An isoleucine on one of the target's helices sits in the middle of this binding site, with a phenylalanine and a second isoleucine beside it and many acidic side chains around them. The target is a Panacea domain-containing protein from Staphylococcus, possibly just one domain of it, and the binder is a helical miniprotein of 63 residues. All structures and binding effects described here are computed, and none has been measured.

Target sequence: MKNDITAISIANYLIIEEYEVNNLYLQKLLYYLQNNYMYKNDGKLLFEDKIQKWKLGPVVPDVYHAFKENGTSNITEPYQQYDIKIDNGSLTIKEKNDELPEDIKEFINFAMIDLIKYDKFELVNRTHKHPEWAKYEKEILNGSKNLEYDYKALYEYFKKYPKKLLVSIDE

Starting binder: SPLAEAIMRSLFARLAASETDAETRQLRQELYQHYLAGALSEDDYRAFLEATARKDREISAAQ

Predicted complex (target, then binder):
Amino acid sequence: MKNDITAISIANYLIIEEYEVNNLYLQKLLYYLQNNYMYKNDGKLLFEDKIQKWKLGPVVPDVYHAFKENGTSNITEPYQQYDIKIDNGSLTIKEKNDELPEDIKEFINFAMIDLIKYDKFELVNRTHKHPEWAKYEKEILNGSKNLEYDYKALYEYFKKYPKKLLVSIDE
Amino acid sequence: SPLAEAIMRSLFARLAASETDAETRQLRQELYQHYLAGALSEDDYRAFLEATARKDREISAAQ
């Protein structure tokens, strides 16, 4: 059971595997990995983090902030997460183990075969055409904040239009 | 292509000798760079990823 997987855990795997990603590209890849995972797993999420609607498309805010000091440069170092717990005034801080299950690593690596064919700006343009972004374009461009993608709406859209997931579907 | 065959032969030989996650990760990184450079077909890329997945499961089971 790996419900401890966060979007940062997935990002860290991409970085450790030395896939060439900067913050912008990373966000688009996380969006596509989440939606491809939902498609193949009956709507089950790869990570529970919310994805927000930004001017350049989907963004997971925790991932954006974790890597924002890299600017527009490729990211070369993973971000160390911590589990922090307070129990009756006692503080426990523990380094989070971001090791992914083998089936999740396989999913990511095979999906990336197709996703690396698209540069970051091409993915931005494609995400702008998805209804969950396009229907809110005026609000997004006018600076509305904290607009979240609805995962149920995304799942239903990609079930109807699976080729928009950009990853080959094998029987 | 002779170049792709030479690259793949080298990668598979090194994979067979791999005993750690760090070794298989290095090979995946090299595979990725060869693919980005246009030296390998998509079929070559998929075939090696399948082999590394099998090797990784073997390594995991041995620990």

The binder meets the target with its second and third helices. Each variant makes one swap in the binder, starting from the best design so far, and is compared with that design.

Arg57, on helix 3, forms a salt bridge with target Glu106. Does the binder attach better after p.Arg57Lys?

Result: No, it is predicted to attach about as before, and arginine stays. Lysine finds no lasting partner, which suggests that a positive charge near this acidic patch may be enough.

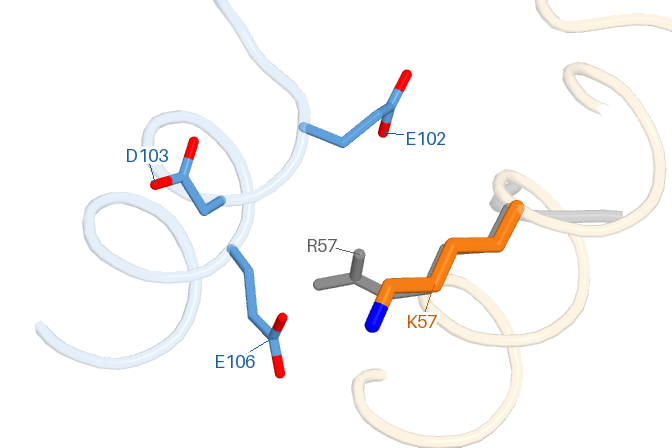
The p.Arg57Lys swap, with the old side chain in gray, the new one in orange, and target Glu102, Asp103 and Glu106 in blue. In every panel, a dashed line is a polar contact in that particular model; the text counts only contacts that most of the models share.

Tyr45, on helix 3, rests against the target's central isoleucine, Ile113. Is p.Tyr45Asp a help, a hindrance or neither?

Result: A large predicted hindrance. No reliable bound arrangement emerges, probably because a short, charged side chain is a poor cover for a hydrophobic surface.

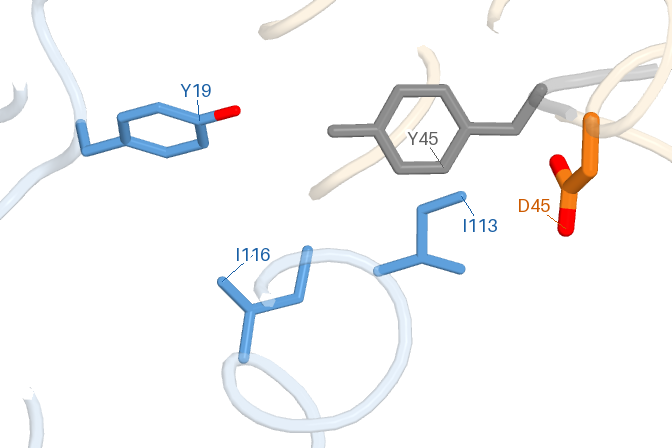
The p.Tyr45Asp variant overlaid on the earlier pose, with target Tyr19, Ile113 and Ile116.

Ala53, on helix 3, lies against target Glu106. Does p.Ala53Asn retain, exceed or fall short of the starting design's binding?

Result: It falls far short in the prediction, with no convincing fit to the target. There may be too little room here for the larger asparagine.

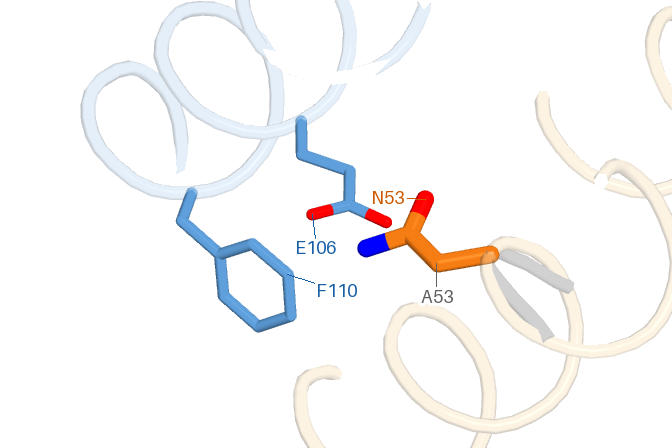
The p.Ala53Asn variant overlaid on the earlier pose, with target Glu106 and Phe110.

Arg46, on helix 3, touches target Ile113 and forms a salt bridge with target Asp114. Does p.Arg46Ala make the binder attach better?

Result: No, it is predicted to attach much less well, and its placement becomes uncertain. Alanine presumably gives up both the packing and the charge pairing.

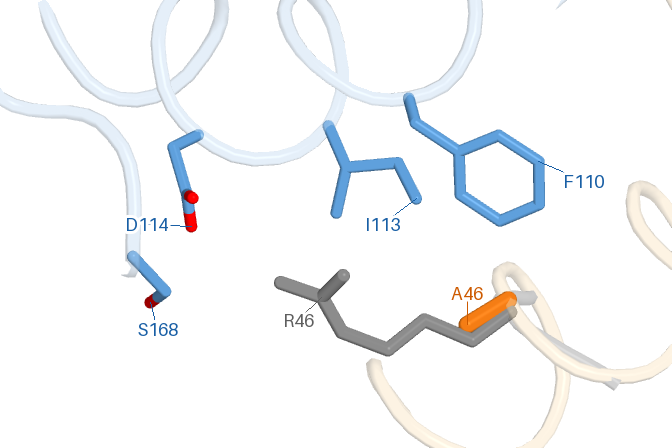
The p.Arg46Ala variant overlaid on the earlier pose, with target Phe110, Ile113 and Asp114.

Over on helix 2, Arg28 makes a salt bridge with target Glu17. What is the verdict on p.Arg28Glu?

Result: A major hindrance to modelled binding. The binder has no clear seat on the target, likely because reversing the charge turns attraction into repulsion.

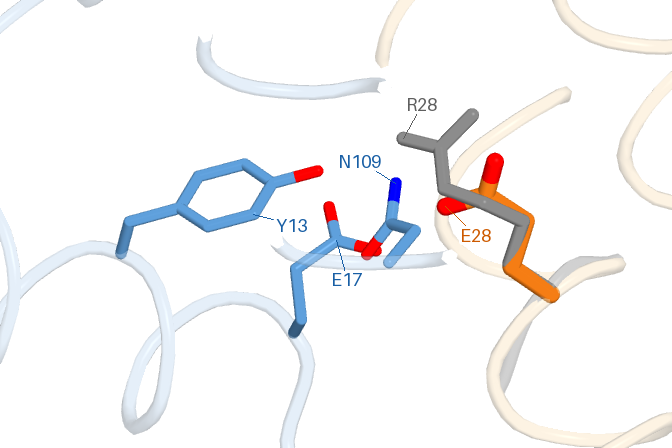
The p.Arg28Glu variant overlaid on the earlier pose, with target Tyr13, Glu17 and Asn109.

The swap p.Arg57Ala trims the side chain that pairs with target Glu106 down to a methyl group. How does binding compare with the best design so far?

Result: Predicted binding falls far short, without a dependable model of the complex. Since lysine is tolerated here, the missing positive charge is a plausible cause.

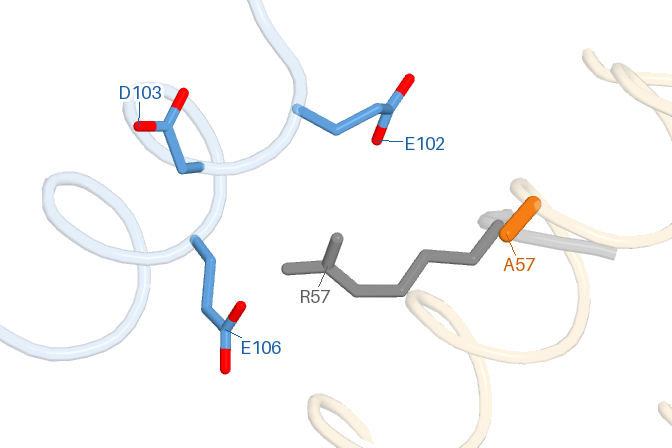
The p.Arg57Ala swap beside target Glu102, Asp103 and Glu106.

Glu42, on helix 3, touches target Ile113 and pairs with target Lys117, while sitting near the like charge of target Asp114. Does the binder attach better after p.Glu42Arg?

Result: Yes, it is predicted to attach better, and Arg42 is carried forward. It keeps the Ile113 contact and forms a salt bridge with Asp114, though it now shares a charge with nearby Lys117. Elsewhere, binder Gln29 stops packing against target Glu17, and binder Tyr32 loses its hydrogen bond to the backbone of target Glu20. On such an acidic surface, the positive charge seems worth the trade.

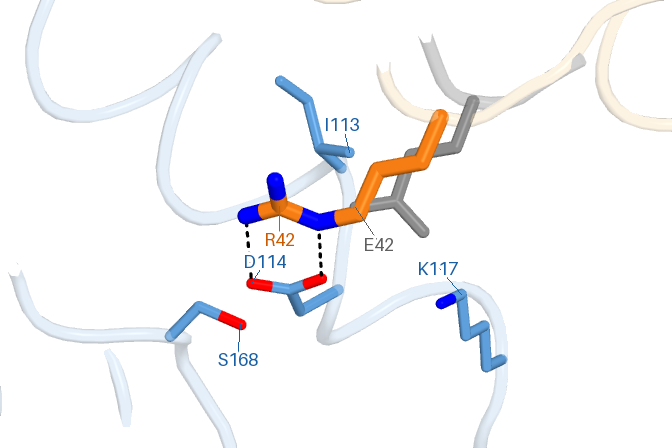
The p.Glu42Arg swap beside target Ile113, Asp114 and Lys117.

Asp56, on helix 3, sits close to another negative charge, target Glu102. Does p.Asp56Phe help, hinder or do neither?

Result: It greatly hinders predicted binding, leaving no trustworthy bound position. The contacts do not explain this, though a bulky, oily ring may be ill suited to such polar surroundings.

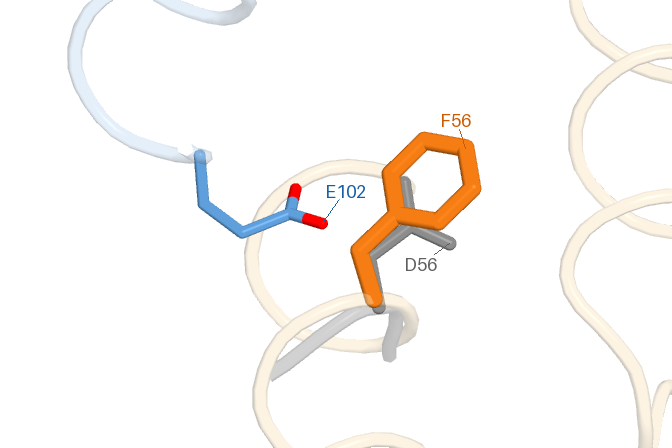
The p.Asp56Phe variant overlaid on the earlier pose, with target Glu102.

Ser60, near the end of helix 3, has no consistent contact with the target. Does p.Ser60Lys match, exceed or fall short of the best design so far?

Result: It far exceeds it in computed binding, so Lys60 is kept alongside Arg42. The lysine lies against target Glu102 and forms a salt bridge with it, while binder Tyr32 regains its hydrogen bond to target Glu20. A long, positive side chain apparently extends the interface to a partner that serine cannot reach.

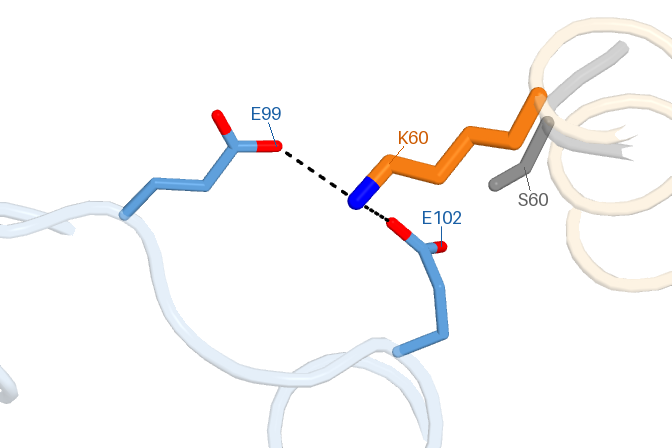
The p.Ser60Lys swap beside target Glu99 and Glu102.

Arg25, on helix 2, leans on target Ile16 and Glu17. Is attachment better with p.Arg25Trp?

Result: No, it is expected to be far weaker, and the binder cannot be placed with confidence. A rigid, neutral ring probably fits this acidic edge less well than flexible, positive arginine.

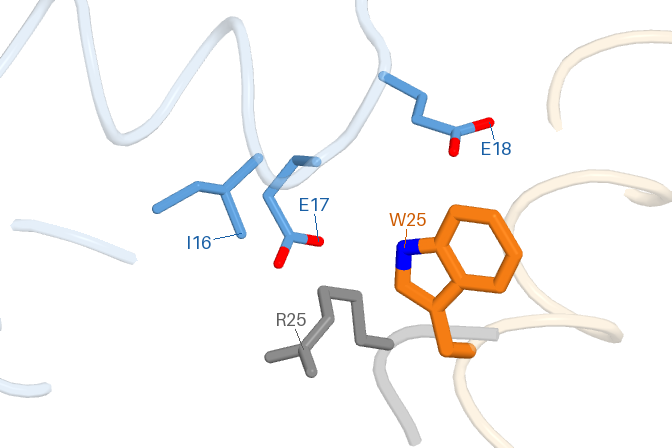
The p.Arg25Trp swap beside target Ile16, Glu17 and Glu18.

Binder Arg57 still pairs with target Glu106. Is the hydrophobic swap p.Arg57Leu a help, a hindrance or neither?

Result: A large hindrance in the prediction. Leucine touches target Glu102, binder Tyr35 gains contact with target Ile113, and binder Arg42 is no longer close to target Lys117. None of that appears to make up for the lost charge.

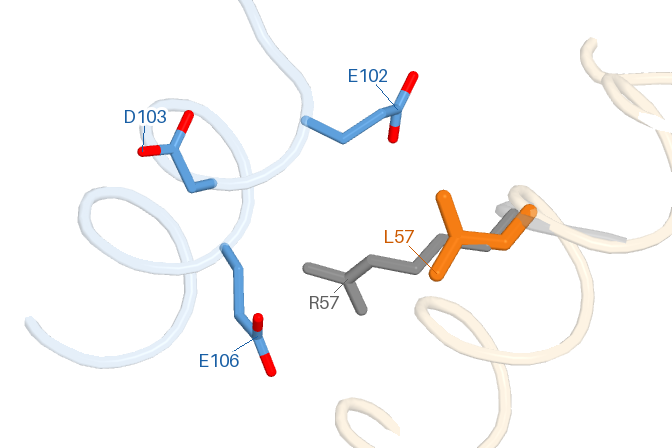
The p.Arg57Leu swap beside target Glu102, Asp103 and Glu106.

In the best design so far, Arg46 touches target Ile113 and makes its salt bridge with target Asp170. Does p.Arg46His retain that design's binding, exceed it or fall short?

Result: It is predicted to fall short. Histidine packs against target Phe110 and Ile113 but makes no salt bridge. Together with the alanine variant, this suggests that both packing and charge count here.

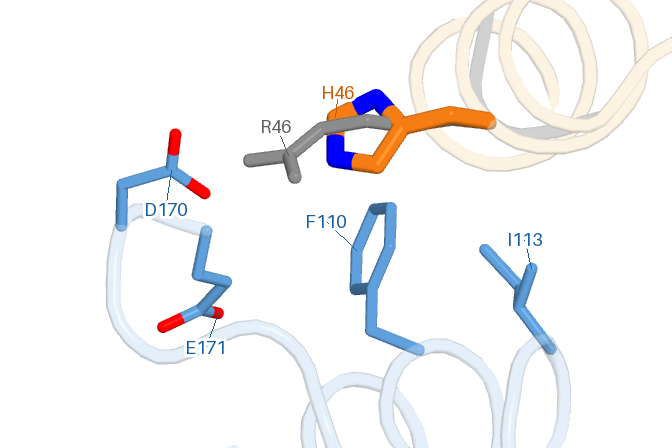
The p.Arg46His swap beside target Phe110, Ile113, Asp170 and Glu171.

Tyr35, on helix 2, rests on target Ile116. Does the binder hold on better after p.Tyr35Leu?

Result: No, its predicted hold is much weaker, with no well-defined complex. Leucine is hydrophobic too, so tyrosine's reach, flat ring or hydroxyl may be what matters.

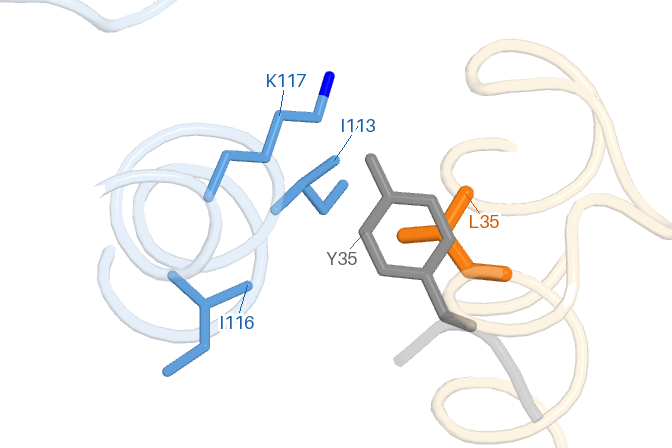
The p.Tyr35Leu swap beside target Ile113, Ile116 and Lys117.

The swap p.Arg57Tyr puts a polar aromatic ring in place of the arginine paired with target Glu106. Help, hindrance or neither?

Result: A severe hindrance to computed binding. Like leucine, tyrosine settles against target Glu102 without a salt bridge. Only lysine has stood in for arginine here, again pointing to charge.

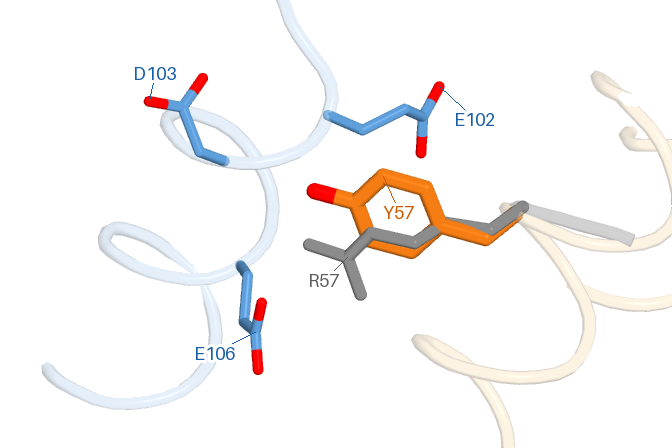
The p.Arg57Tyr swap beside target Glu102, Asp103 and Glu106.

Binder Arg42 touches target Ile113 and pairs with target Asp114, close to target Lys117. How does p.Arg42Tyr measure up to the best design so far?

Result: It falls far short in predicted binding and yields no reliable docking. Both glutamate and arginine support a modelled complex, so this position may need a flexible, charged side chain.

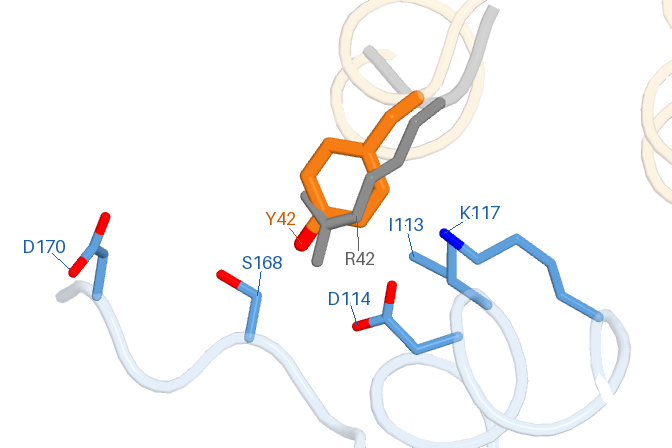
The p.Arg42Tyr swap beside target Ile113, Asp114, Lys117 and Asp170.

Thr52, on helix 3, makes no regular contact with the target. Does p.Thr52Val, which trades a hydroxyl for a methyl, improve attachment?

Result: No, the binder is predicted to attach less well. Valine also stays clear of the target, while binder Arg46 gains contact with target Phe110. These contacts leave the decline unexplained.

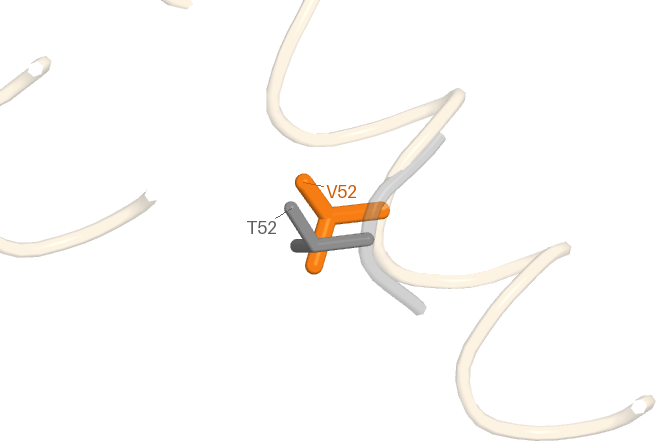
The p.Thr52Val swap, with no target residue near enough to draw.

Tyr32, on helix 2, lies against target Tyr19, Glu20 and Ile116 and hydrogen bonds to the Glu20 backbone. What is the verdict on p.Tyr32Arg?

Result: A large predicted help, and Arg32 joins Arg42 and Lys60. It still packs against Tyr19 and Ile116, but hydrogen bonds to the backbone of target Glu17. Binder Tyr35, Leu36 and Arg46 gain contacts with target Lys117, Ile116 and Phe110, respectively. Binder Gln33 loses its hydrogen bond to Glu20, and Arg42 is no longer near Lys117. Arginine plausibly preserves the packing with its long stem, brings positive charge to an acidic loop and lets its neighbors settle closer.

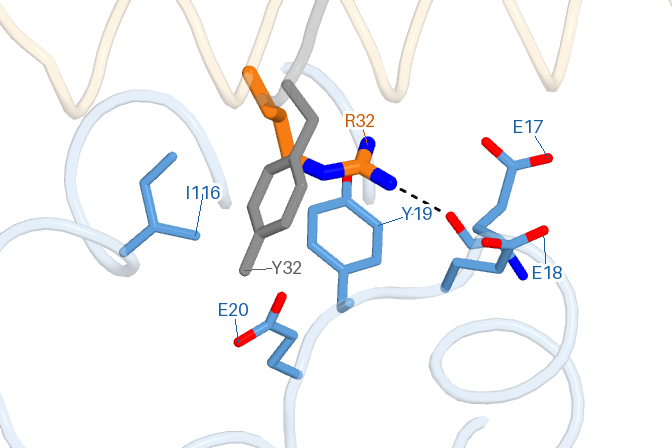
The p.Tyr32Arg swap beside target Glu17, Glu18, Tyr19, Glu20 and Ile116.

Gln29, on helix 2, now only grazes target Glu17, Glu18 and Glu20. Does p.Gln29Tyr retain, exceed or fall short of the current binding?

Result: It roughly retains the predicted binding, and glutamine stays. Tyrosine packs against Glu18 and hydrogen bonds to Glu20, while binder Arg32 adds a hydrogen bond to the Glu18 backbone. These contacts may do little more than replace ones with water.

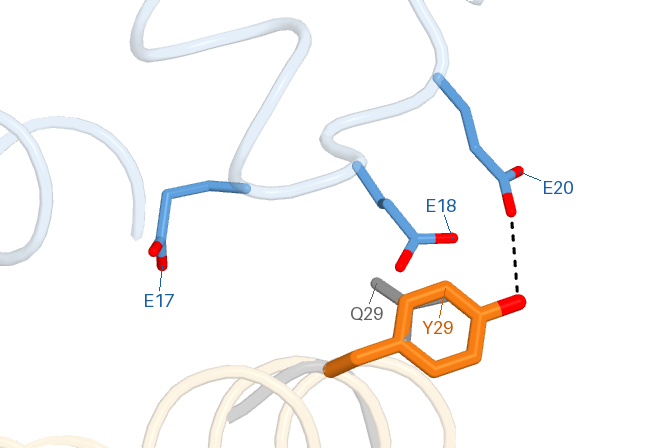
The p.Gln29Tyr swap beside target Glu17, Glu18 and Glu20.

Gln26, also on helix 2, has no stable partner on the target. Does the binder attach better after p.Gln26Ala?

Result: No, predicted attachment is about as before, and the swap is not kept. Alanine has no partner either, which probably explains the tolerance, although binder Arg25 loses its salt bridge with target Glu17.

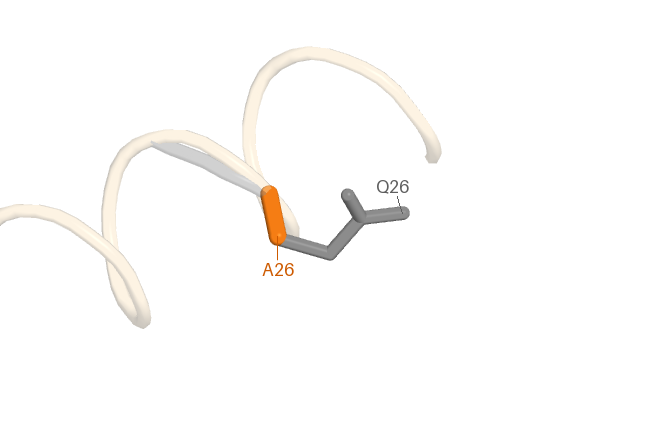
The p.Gln26Ala swap, with no target residue near enough to draw.

The best design overall carries p.Tyr32Arg, p.Glu42Arg and p.Ser60Lys. It is predicted to bind far better than the start, and its interface is modelled with confidence.

Final binder: SPLAEAIMRSLFARLAASETDAETRQLRQELRQHYLAGALSRDDYRAFLEATARKDREIKAAQ

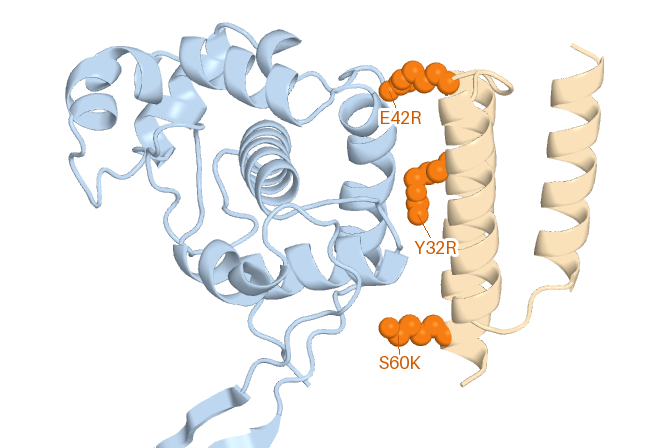
The whole final complex, with the target in pale blue, the binder in pale orange and the side chains that differ from the start as orange spheres.

So what does this target want? The predictions favor a covered hydrophobic center with positive charge around it. In the center, they favor tyrosines at binder positions 35 and 45, lying over target Ile113 and Ile116. Binder Leu36 and Leu49 add to the packing, though no variant tests them. Small Ala53 suits the close approach to target Glu106.

Around that center, the predictions favor long, positive side chains. On binder helix 2, Arg25, Arg28 and Arg32 gather around target Glu17. On helix 3, Arg42 pairs with target Asp114 and Glu171, and Arg46 reaches Glu171 too while covering target Phe110 and Ile113. Farther along the binder, arginine or lysine suits position 57, near target Glu106, and Lys60 pairs with target Glu99 and Glu102. Binder positions 26 and 29 tolerate the swaps tried.

The predictions argue against replacing the interface arginines with neutral or acidic residues, shrinking the central tyrosines or crowding position 53. They also disfavor the more hydrophobic residues tried at binder positions 52 and 56, even where the swap removes a like charge.